Shaping a minibinder against NusA

The target is a probable transcription termination protein, NusA, from Methanobacteriales; the sequence may be a single domain of it. Its site combines a helix face with neighbouring loops and the edge of a strand.

Target sequence: MSIKFNSNEIRYIALFESMTGAMVKDCLVDEDHSKVTYVVKNGDMGLAIGKGGSTVNKVKRAVDKGVEIVEHSDDPTVFIKNLLAPAQLKSIKVLKKESGETIATVTADNTNKRIAIGKDGVNIERAKLLANRQHNISNIILK

Starting binder, 81 residues: DDDEITFYIFADTDGNPEEIEERMVAMYNGFREFERRVSGSSLRRIKARLRQYARRHPEFAYLFAALYARLERLLRRRERQ

Predicted structure:
Amino acid sequence: MSIKFNSNEIRYIALFESMTGAMVKDCLVDEDHSKVTYVVKNGDMGLAIGKGGSTVNKVKRAVDKGVEIVEHSDDPTVFIKNLLAPAQLKSIKVLKKESGETIATVTADNTNKRIAIGKDGVNIERAKLLANRQHNISNIILK
Amino acid sequence: DDDEITFYIFADTDGNPEEIEERMVAMYNGFREFERRVSGSSLRRIKARLRQYARRHPEFAYLFAALYARLERLLRRRERQ
Repeated sequence: MSIKFNSNEIRYIALFESMTGAMVKDCLVDEDHSKVTYVVKNGDMGLAIGKGGSTVNKVKRAVDKGVEIVEHSDDPTVFIKNLLAPAQLKSIKVLKKESGETIATVTADNTNKRIAIGKDGVNIERAKLLANRQHNISNIILK
Repeated sequence: DDDEITFYIFADTDGNPEEIEERMVAMYNGFREFERRVSGSSLRRIKARLRQYARRHPEFAYLFAALYARLERLLRRRERQ
């Protein structure tokens, strides 16, 4: 609940909200991979994408980075599923360990594990960061 | 609580440009944390004050635009409820 944005992140959020009308819950700027991920409020994906992708395409032309959009959920299981889309997952278990640490264990076949991990592990690392920021999940383990 | 946010924004009139930006960023983050507590009439007052302040500080236009757009969106969503 205490996520703070710097001026650069605010610039990306403002552009997105202005162009789409969707409300942004979180924004992750990855300079190394030239990507920005917008976590949009539950129910706002239609606004973010637009009919036939028209709105998201306008955003992609205006932003100097690759644009990724994820729908927020108050349910950590649903949020992890959204973070790892389009990977098809068999199960997601969110468990609090004896250490007090919370982890998510995700089961998927090998094809879907590779999709969830993404090239050079970029997608799973993005997912870990956002799951931590939104749900205090310390790790996502793919089985 | 909304009056405290308004006061914080407009009390800092003499800081250097870096300090002003830092305060605007802090205000944006504070507003996001507490926006559910702020009344619709308070939101309209904050919006009007931001418009006035933006005229005096064009160097931070994007921060004012960010706050203004978010306030507009919140007001529209409250009207639909």

The target helix presents S7, I10, R11, A14 and E17, flanked by K4 and F5 near the N-terminus and by the stretch from G21 to K25. The binder meets this surface with helices 1 and 3, and all mutations are in the binder. Every structure and every verdict on binding here comes from computation, not measurement.

The first candidate combines Y28H, R32K, E33H and R73L. Y28 rests on target I10, R32 on target F5 and the V24–K25 backbone, E33 pairs with target K4, and R73 touches target E17, G21 and M23. The set is predicted to weaken binding greatly. No reliable pose emerges, so blame cannot be assigned, and the start remains the running best.

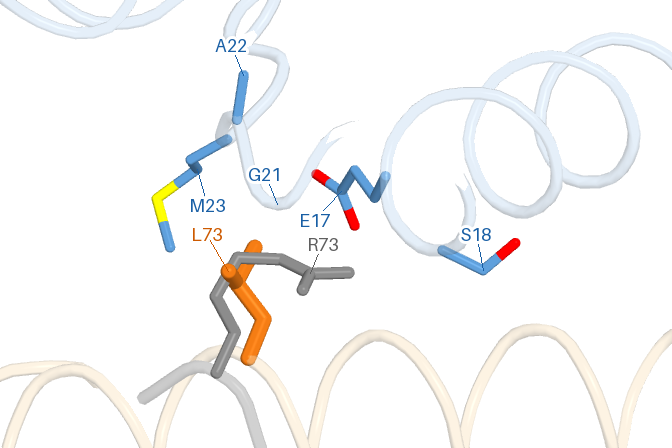
R73L near target E17, G21 and M23, with the old side chain gray, the new one orange and target residues blue. Only one of the repeated predictions is pictured each time, with dashes for its possible hydrogen bonds; the description keeps to bonds found in a majority of the models.

Next come Y62N and R70V, replacing a ring that lies on target S7 and R11 and an arginine salt-bridged to target E17. They are predicted to weaken binding and are dropped. The complex cannot be placed with confidence; losing either the packing or the charge pair could be responsible.

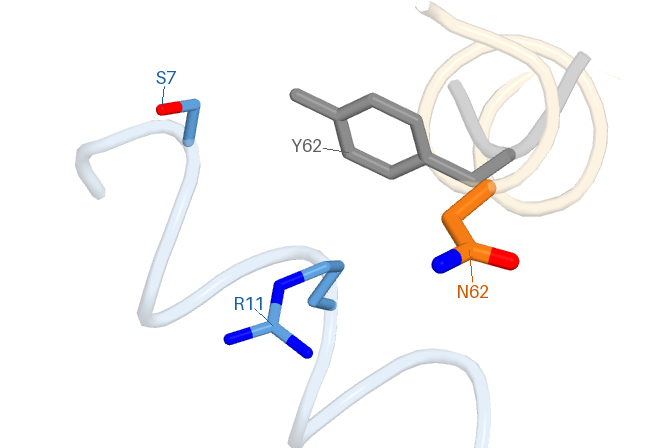
Y62N beside target S7 and R11.

F10D alters a binder loop residue with no steady target contact, while L63I alters one packed against target I10. Together they are predicted to strengthen binding, giving a new running best. Neither new side chain holds a contact, but binder Y62 reaches target I10 and binder R32 pairs with target E17, while binder N29 loses its packing on target F5. The benefit may be indirect.

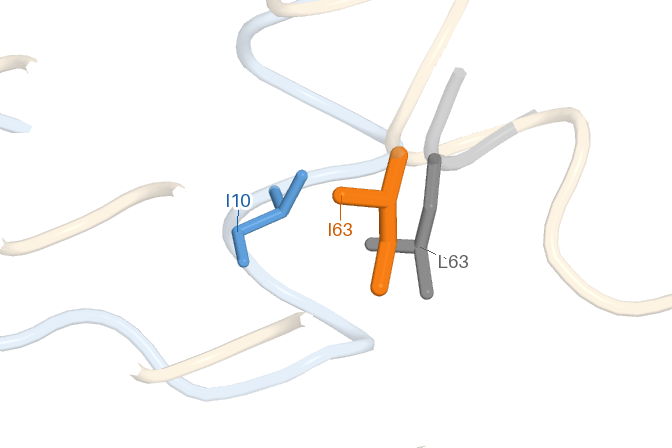
L63I beside target I10.

R70L, on its own, replaces the arginine paired with target E17. Binding is predicted to weaken, so the arginine stays. Leucine makes no lasting contact, and binder R73 also loses its hold on the target's E17 backbone and G21. The acidic side chain probably needs a long, positive partner here.

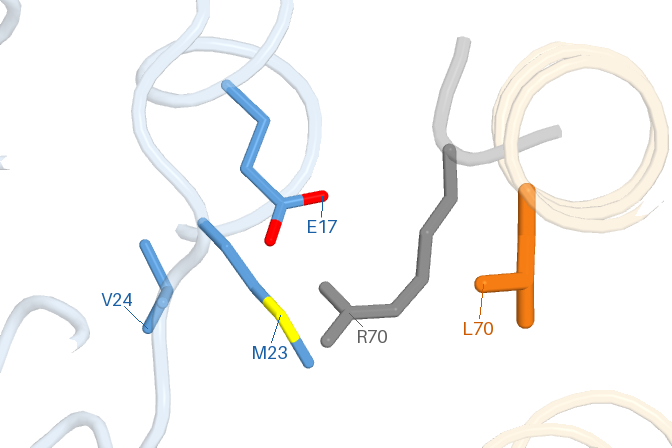
R70L with target E17, M23 and V24.

L71I changes a helix 3 residue that has no regular contact with the target. It is predicted to strengthen binding and is carried forward. Isoleucine stays off the target too, and binder Y62 slips from target S7, so the contacts do not explain the gain.

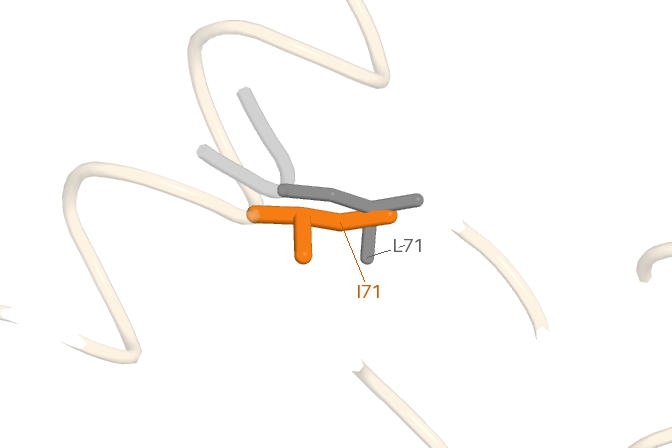
L71I, with no target residue close enough to draw.

The next candidate pairs N29E with Y62L. N29 leans on target K4 and hydrogen-bonds to the target's F5 backbone; Y62 covers target I10 and R11. The prediction is much weaker binding, with no dependable pose, and both are discarded. Glutamate lacks asparagine's hydrogen-bond donor, which might matter, but the two effects cannot be separated.

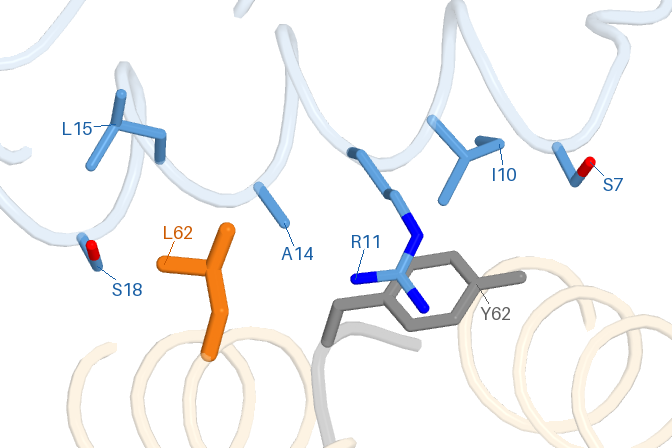
Y62L facing target S7, I10, R11 and A14.

In E21Q and A69I, the glutamate only grazes target S7 and R11, and the alanine has no steady contact. This pair is predicted to strengthen binding and joins the running best. Q21 still just brushes target S7, whereas I69 packs on target E17 and S18, though binder A66 leaves target A14. The larger hydrophobic side chain plausibly fills unused space, but it is not tested alone.

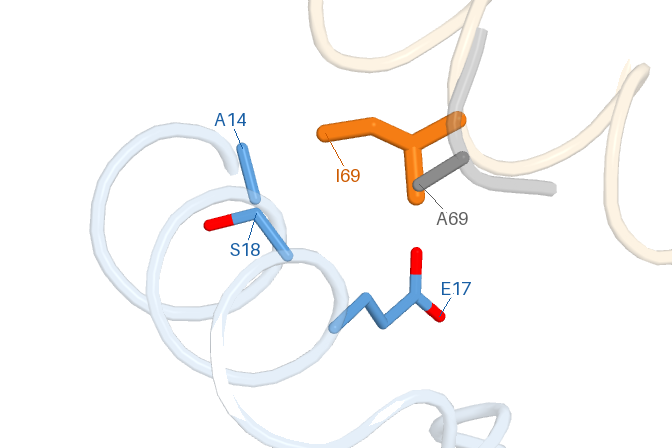
A69I with target A14, E17 and S18.

R32Q and Y62Q replace the arginine on target F5 and the V24 backbone, and the tyrosine across target S7, I10 and R11. A large weakening of binding is predicted, and neither is kept. Both glutamines barely reach the target, and binder I69, L74 and R77 lose contacts as well. Smaller polar side chains seem unable to hold this face in place.

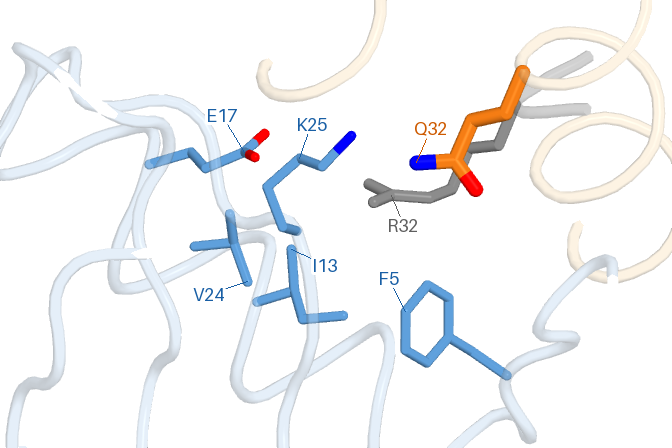
R32Q near target F5, V24 and K25.

Then I20A, Y62M, R73M and R77Y arrive together. I20 is off the interface, Y62 lies on target S7, I10 and R11, and R73 on target G21 and M23. R77 touches the target's G21 and M23 and pairs with its D44, but sits near its like-charged K41. The combination is predicted to strengthen binding and becomes the running best. A20 remains out of contact, M62 covers target I10 and R11, and M73 spans target E17, G21 and M23. Y77 packs against and hydrogen-bonds to target K41, and binder Q21 gains a hydrogen bond to target S7. Broader packing and relief of charge repulsion are both plausible contributors.

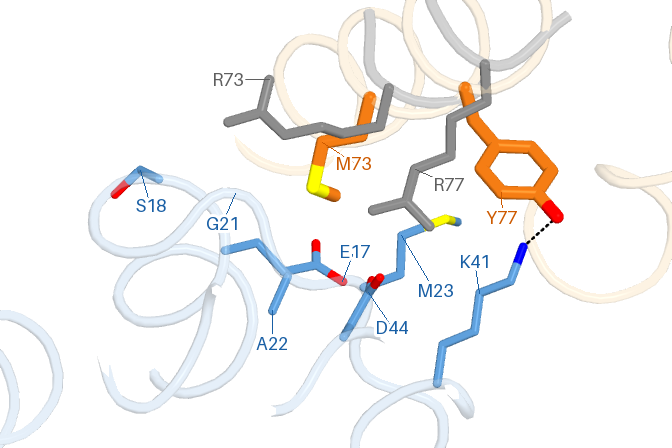
R73M and R77Y with target E17, G21, M23, K41 and D44.

Y53L changes a helix 2 residue with no steady hold on the target. Predicted binding is essentially unchanged, and the running best stands. Leucine makes no contact either, consistent with a position outside the site.

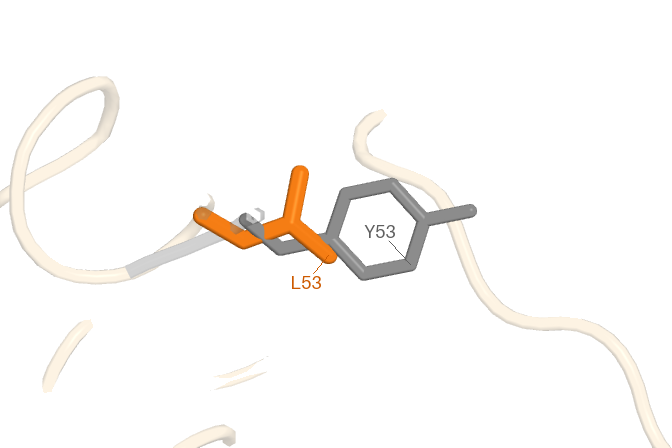
Y53L, with no target residue near enough to show.

Q21E and M73R restore the starting residues where glutamine hydrogen-bonds to target S7 and methionine covers target E17, G21 and M23. They are predicted to weaken binding and are set aside. E21 keeps the hydrogen bond. R73 bonds to the target's G21 backbone and pairs with its D44, but no longer packs on its E17, a loss the polar contacts may not repay.

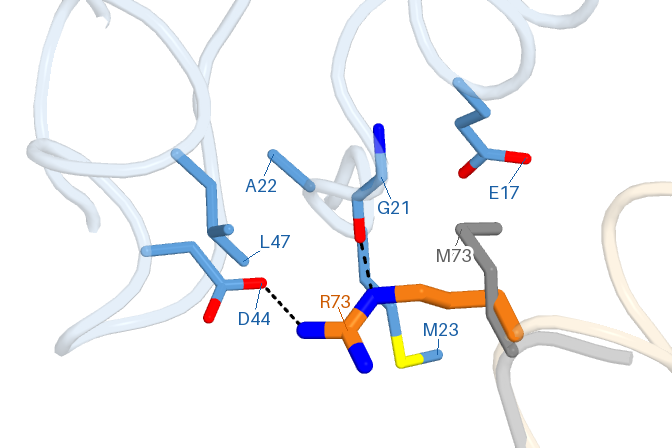
M73R with target E17, G21, M23 and D44.

Another candidate combines Y28H, M73F, L74I and Y77F. Y28 sits on target I10, M73 and L74 share target M23, and Y77 engages target K41. Binding is predicted to weaken sharply, and all are rejected. Phenylalanine lacks the hydroxyl of Y77 and histidine is more polar than Y28, but without a credible pose the cause stays open.

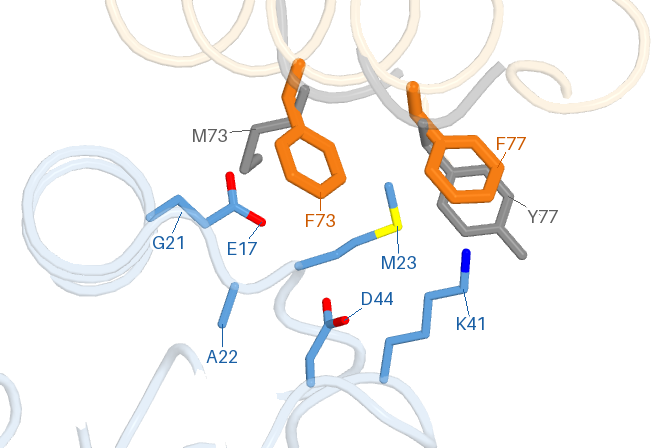
M73F and Y77F near target E17, G21, M23 and K41.

M73R and Y77R put arginines in place of the methionine over target E17, G21 and M23 and the tyrosine on target K41. This is predicted to weaken binding, so the running best holds. R73 again gives up the packing on target E17, and R77 regains target D44 only by sitting near target K41, where repulsion may offset the salt bridge.

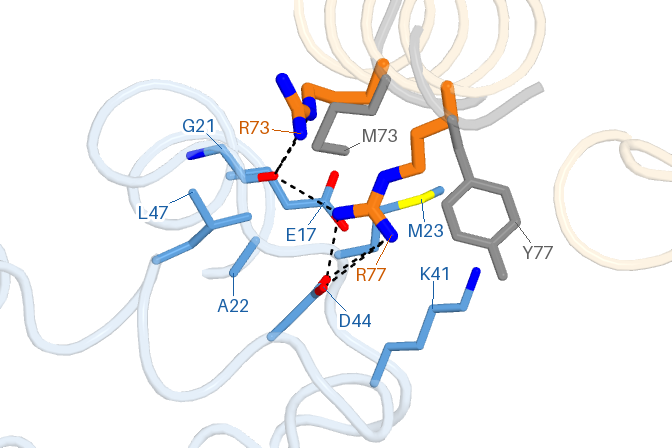
M73R and Y77R with target E17, M23, K41 and D44.

F60L lies in a binder loop and R78L in helix 3, and neither original residue steadily touches the target. The pair is predicted to weaken binding and is not retained. The leucines make no contacts either, so the interface offers no explanation.

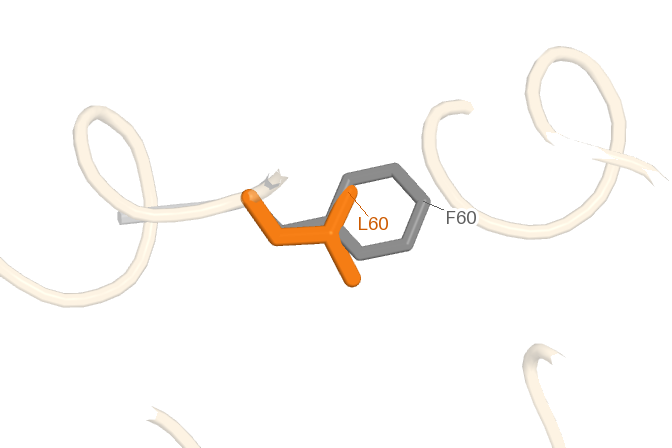
F60L, with no target residue in drawing range.

With R70Y and M73F, rings replace the arginine bound to target E17 and the V24 backbone, and the methionine over target E17, G21 and M23. Weaker binding is predicted, and both are dropped. F73 keeps that packing and adds target A22, but Y70 hardly touches target E17, and binder M62 and I69 lose contacts. The missing arginine is a likely cause, as with R70L.

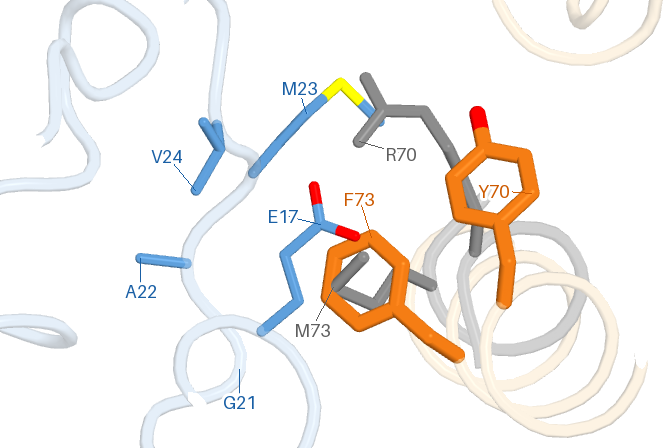
R70Y and M73F with target E17, A22, M23 and V24.

N29K, R32E, R70S and Y77F alter residues that hydrogen-bond to the target's F5 backbone, V24 backbone and K41, including the salt-bridge partner of target E17. They are predicted to weaken binding severely and go no further. No convincing pose is found, perhaps because so many polar anchors change at once.

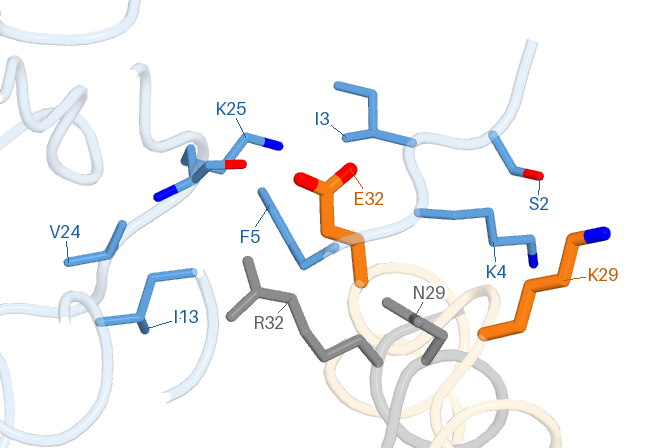
R32E and N29K, laid onto the earlier design's pose, near target K4, F5, V24 and K25.

M73R now comes alone, replacing the methionine across target E17, G21 and M23. It is predicted to weaken binding, so methionine stays. Arginine still covers target G21 and M23 and adds a backbone hydrogen bond, but once more loses the packing on target E17. This isolates a preference for methionine over arginine, probably because a flexible, uncharged chain fits this patch better.

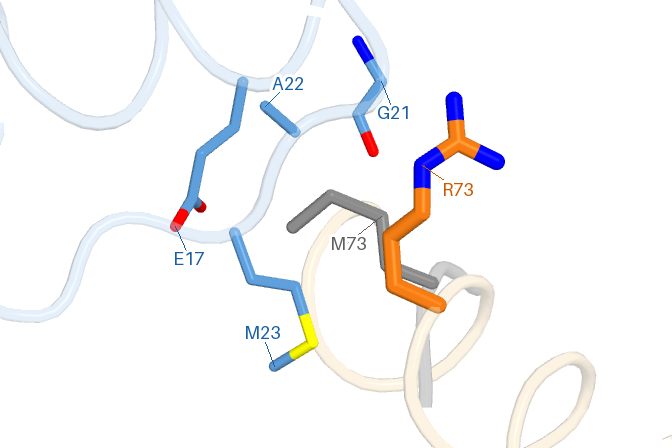
M73R with target E17, G21, A22 and M23.

R32K and A66V change the arginine on target F5 and the V24 backbone, and an alanine that skims target I10 and A14. The pair is predicted to weaken binding greatly and is discarded. K32 keeps the packing but loses the backbone hydrogen bond, and V66 meets target I10 as binder M62 leaves it. Lysine may be a poor substitute for the guanidinium group, or valine may crowd its neighbour.

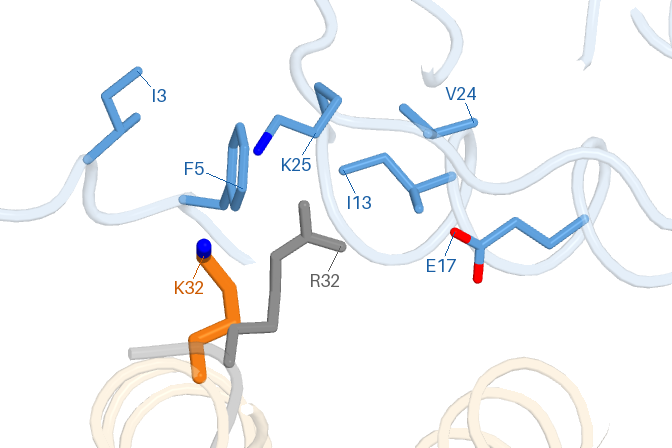
R32K near target F5, E17, V24 and K25.

The overall best carries F10D, I20A, E21Q, Y62M, L63I, A69I, L71I, R73M and R77Y. It has a confidently modelled interface and is predicted to bind far more strongly than the start.

Final binder: DDDEITFYIDADTDGNPEEAQERMVAMYNGFREFERRVSGSSLRRIKARLRQYARRHPEFAMIFAALYIRIEMLLRYRERQ

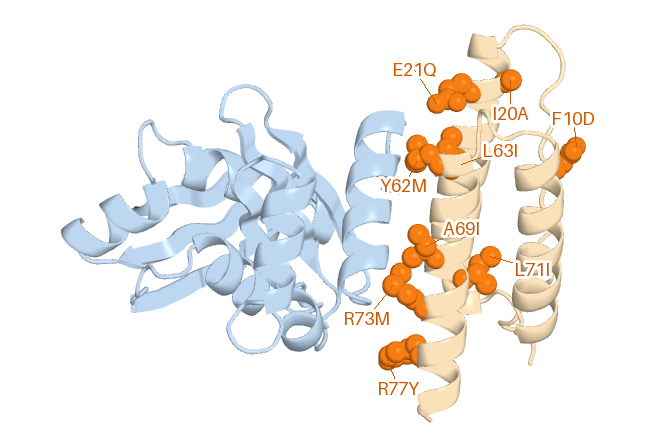
The whole final complex, target pale blue and binder pale orange, with side chains that differ from the start as orange spheres.

For this target, the predictions favor hydrophobic packing held in place by specific polar contacts. Binder V25, Y28 and M62 cover target I10, binder I69 lies on target E17 and S18, and binder M73 and L74 cover target M23. Binder R70 supplies the positive partner for target E17 and, with binder R32, hydrogen-bonds to the target's V24 backbone. At the edges, binder N29 bonds to the target's F5 backbone, binder E33 pairs with target K4, binder Q21 bonds to target S7, and binder Y77 meets target K41 without a competing charge.

The clearest things to avoid, by these predictions, are losing the binder's arginine at 70 and putting one at 73. Replacing binder R32, using smaller polar residues at 62 and restoring arginine at 77 also look unfavorable, though these are seen only alongside other mutations.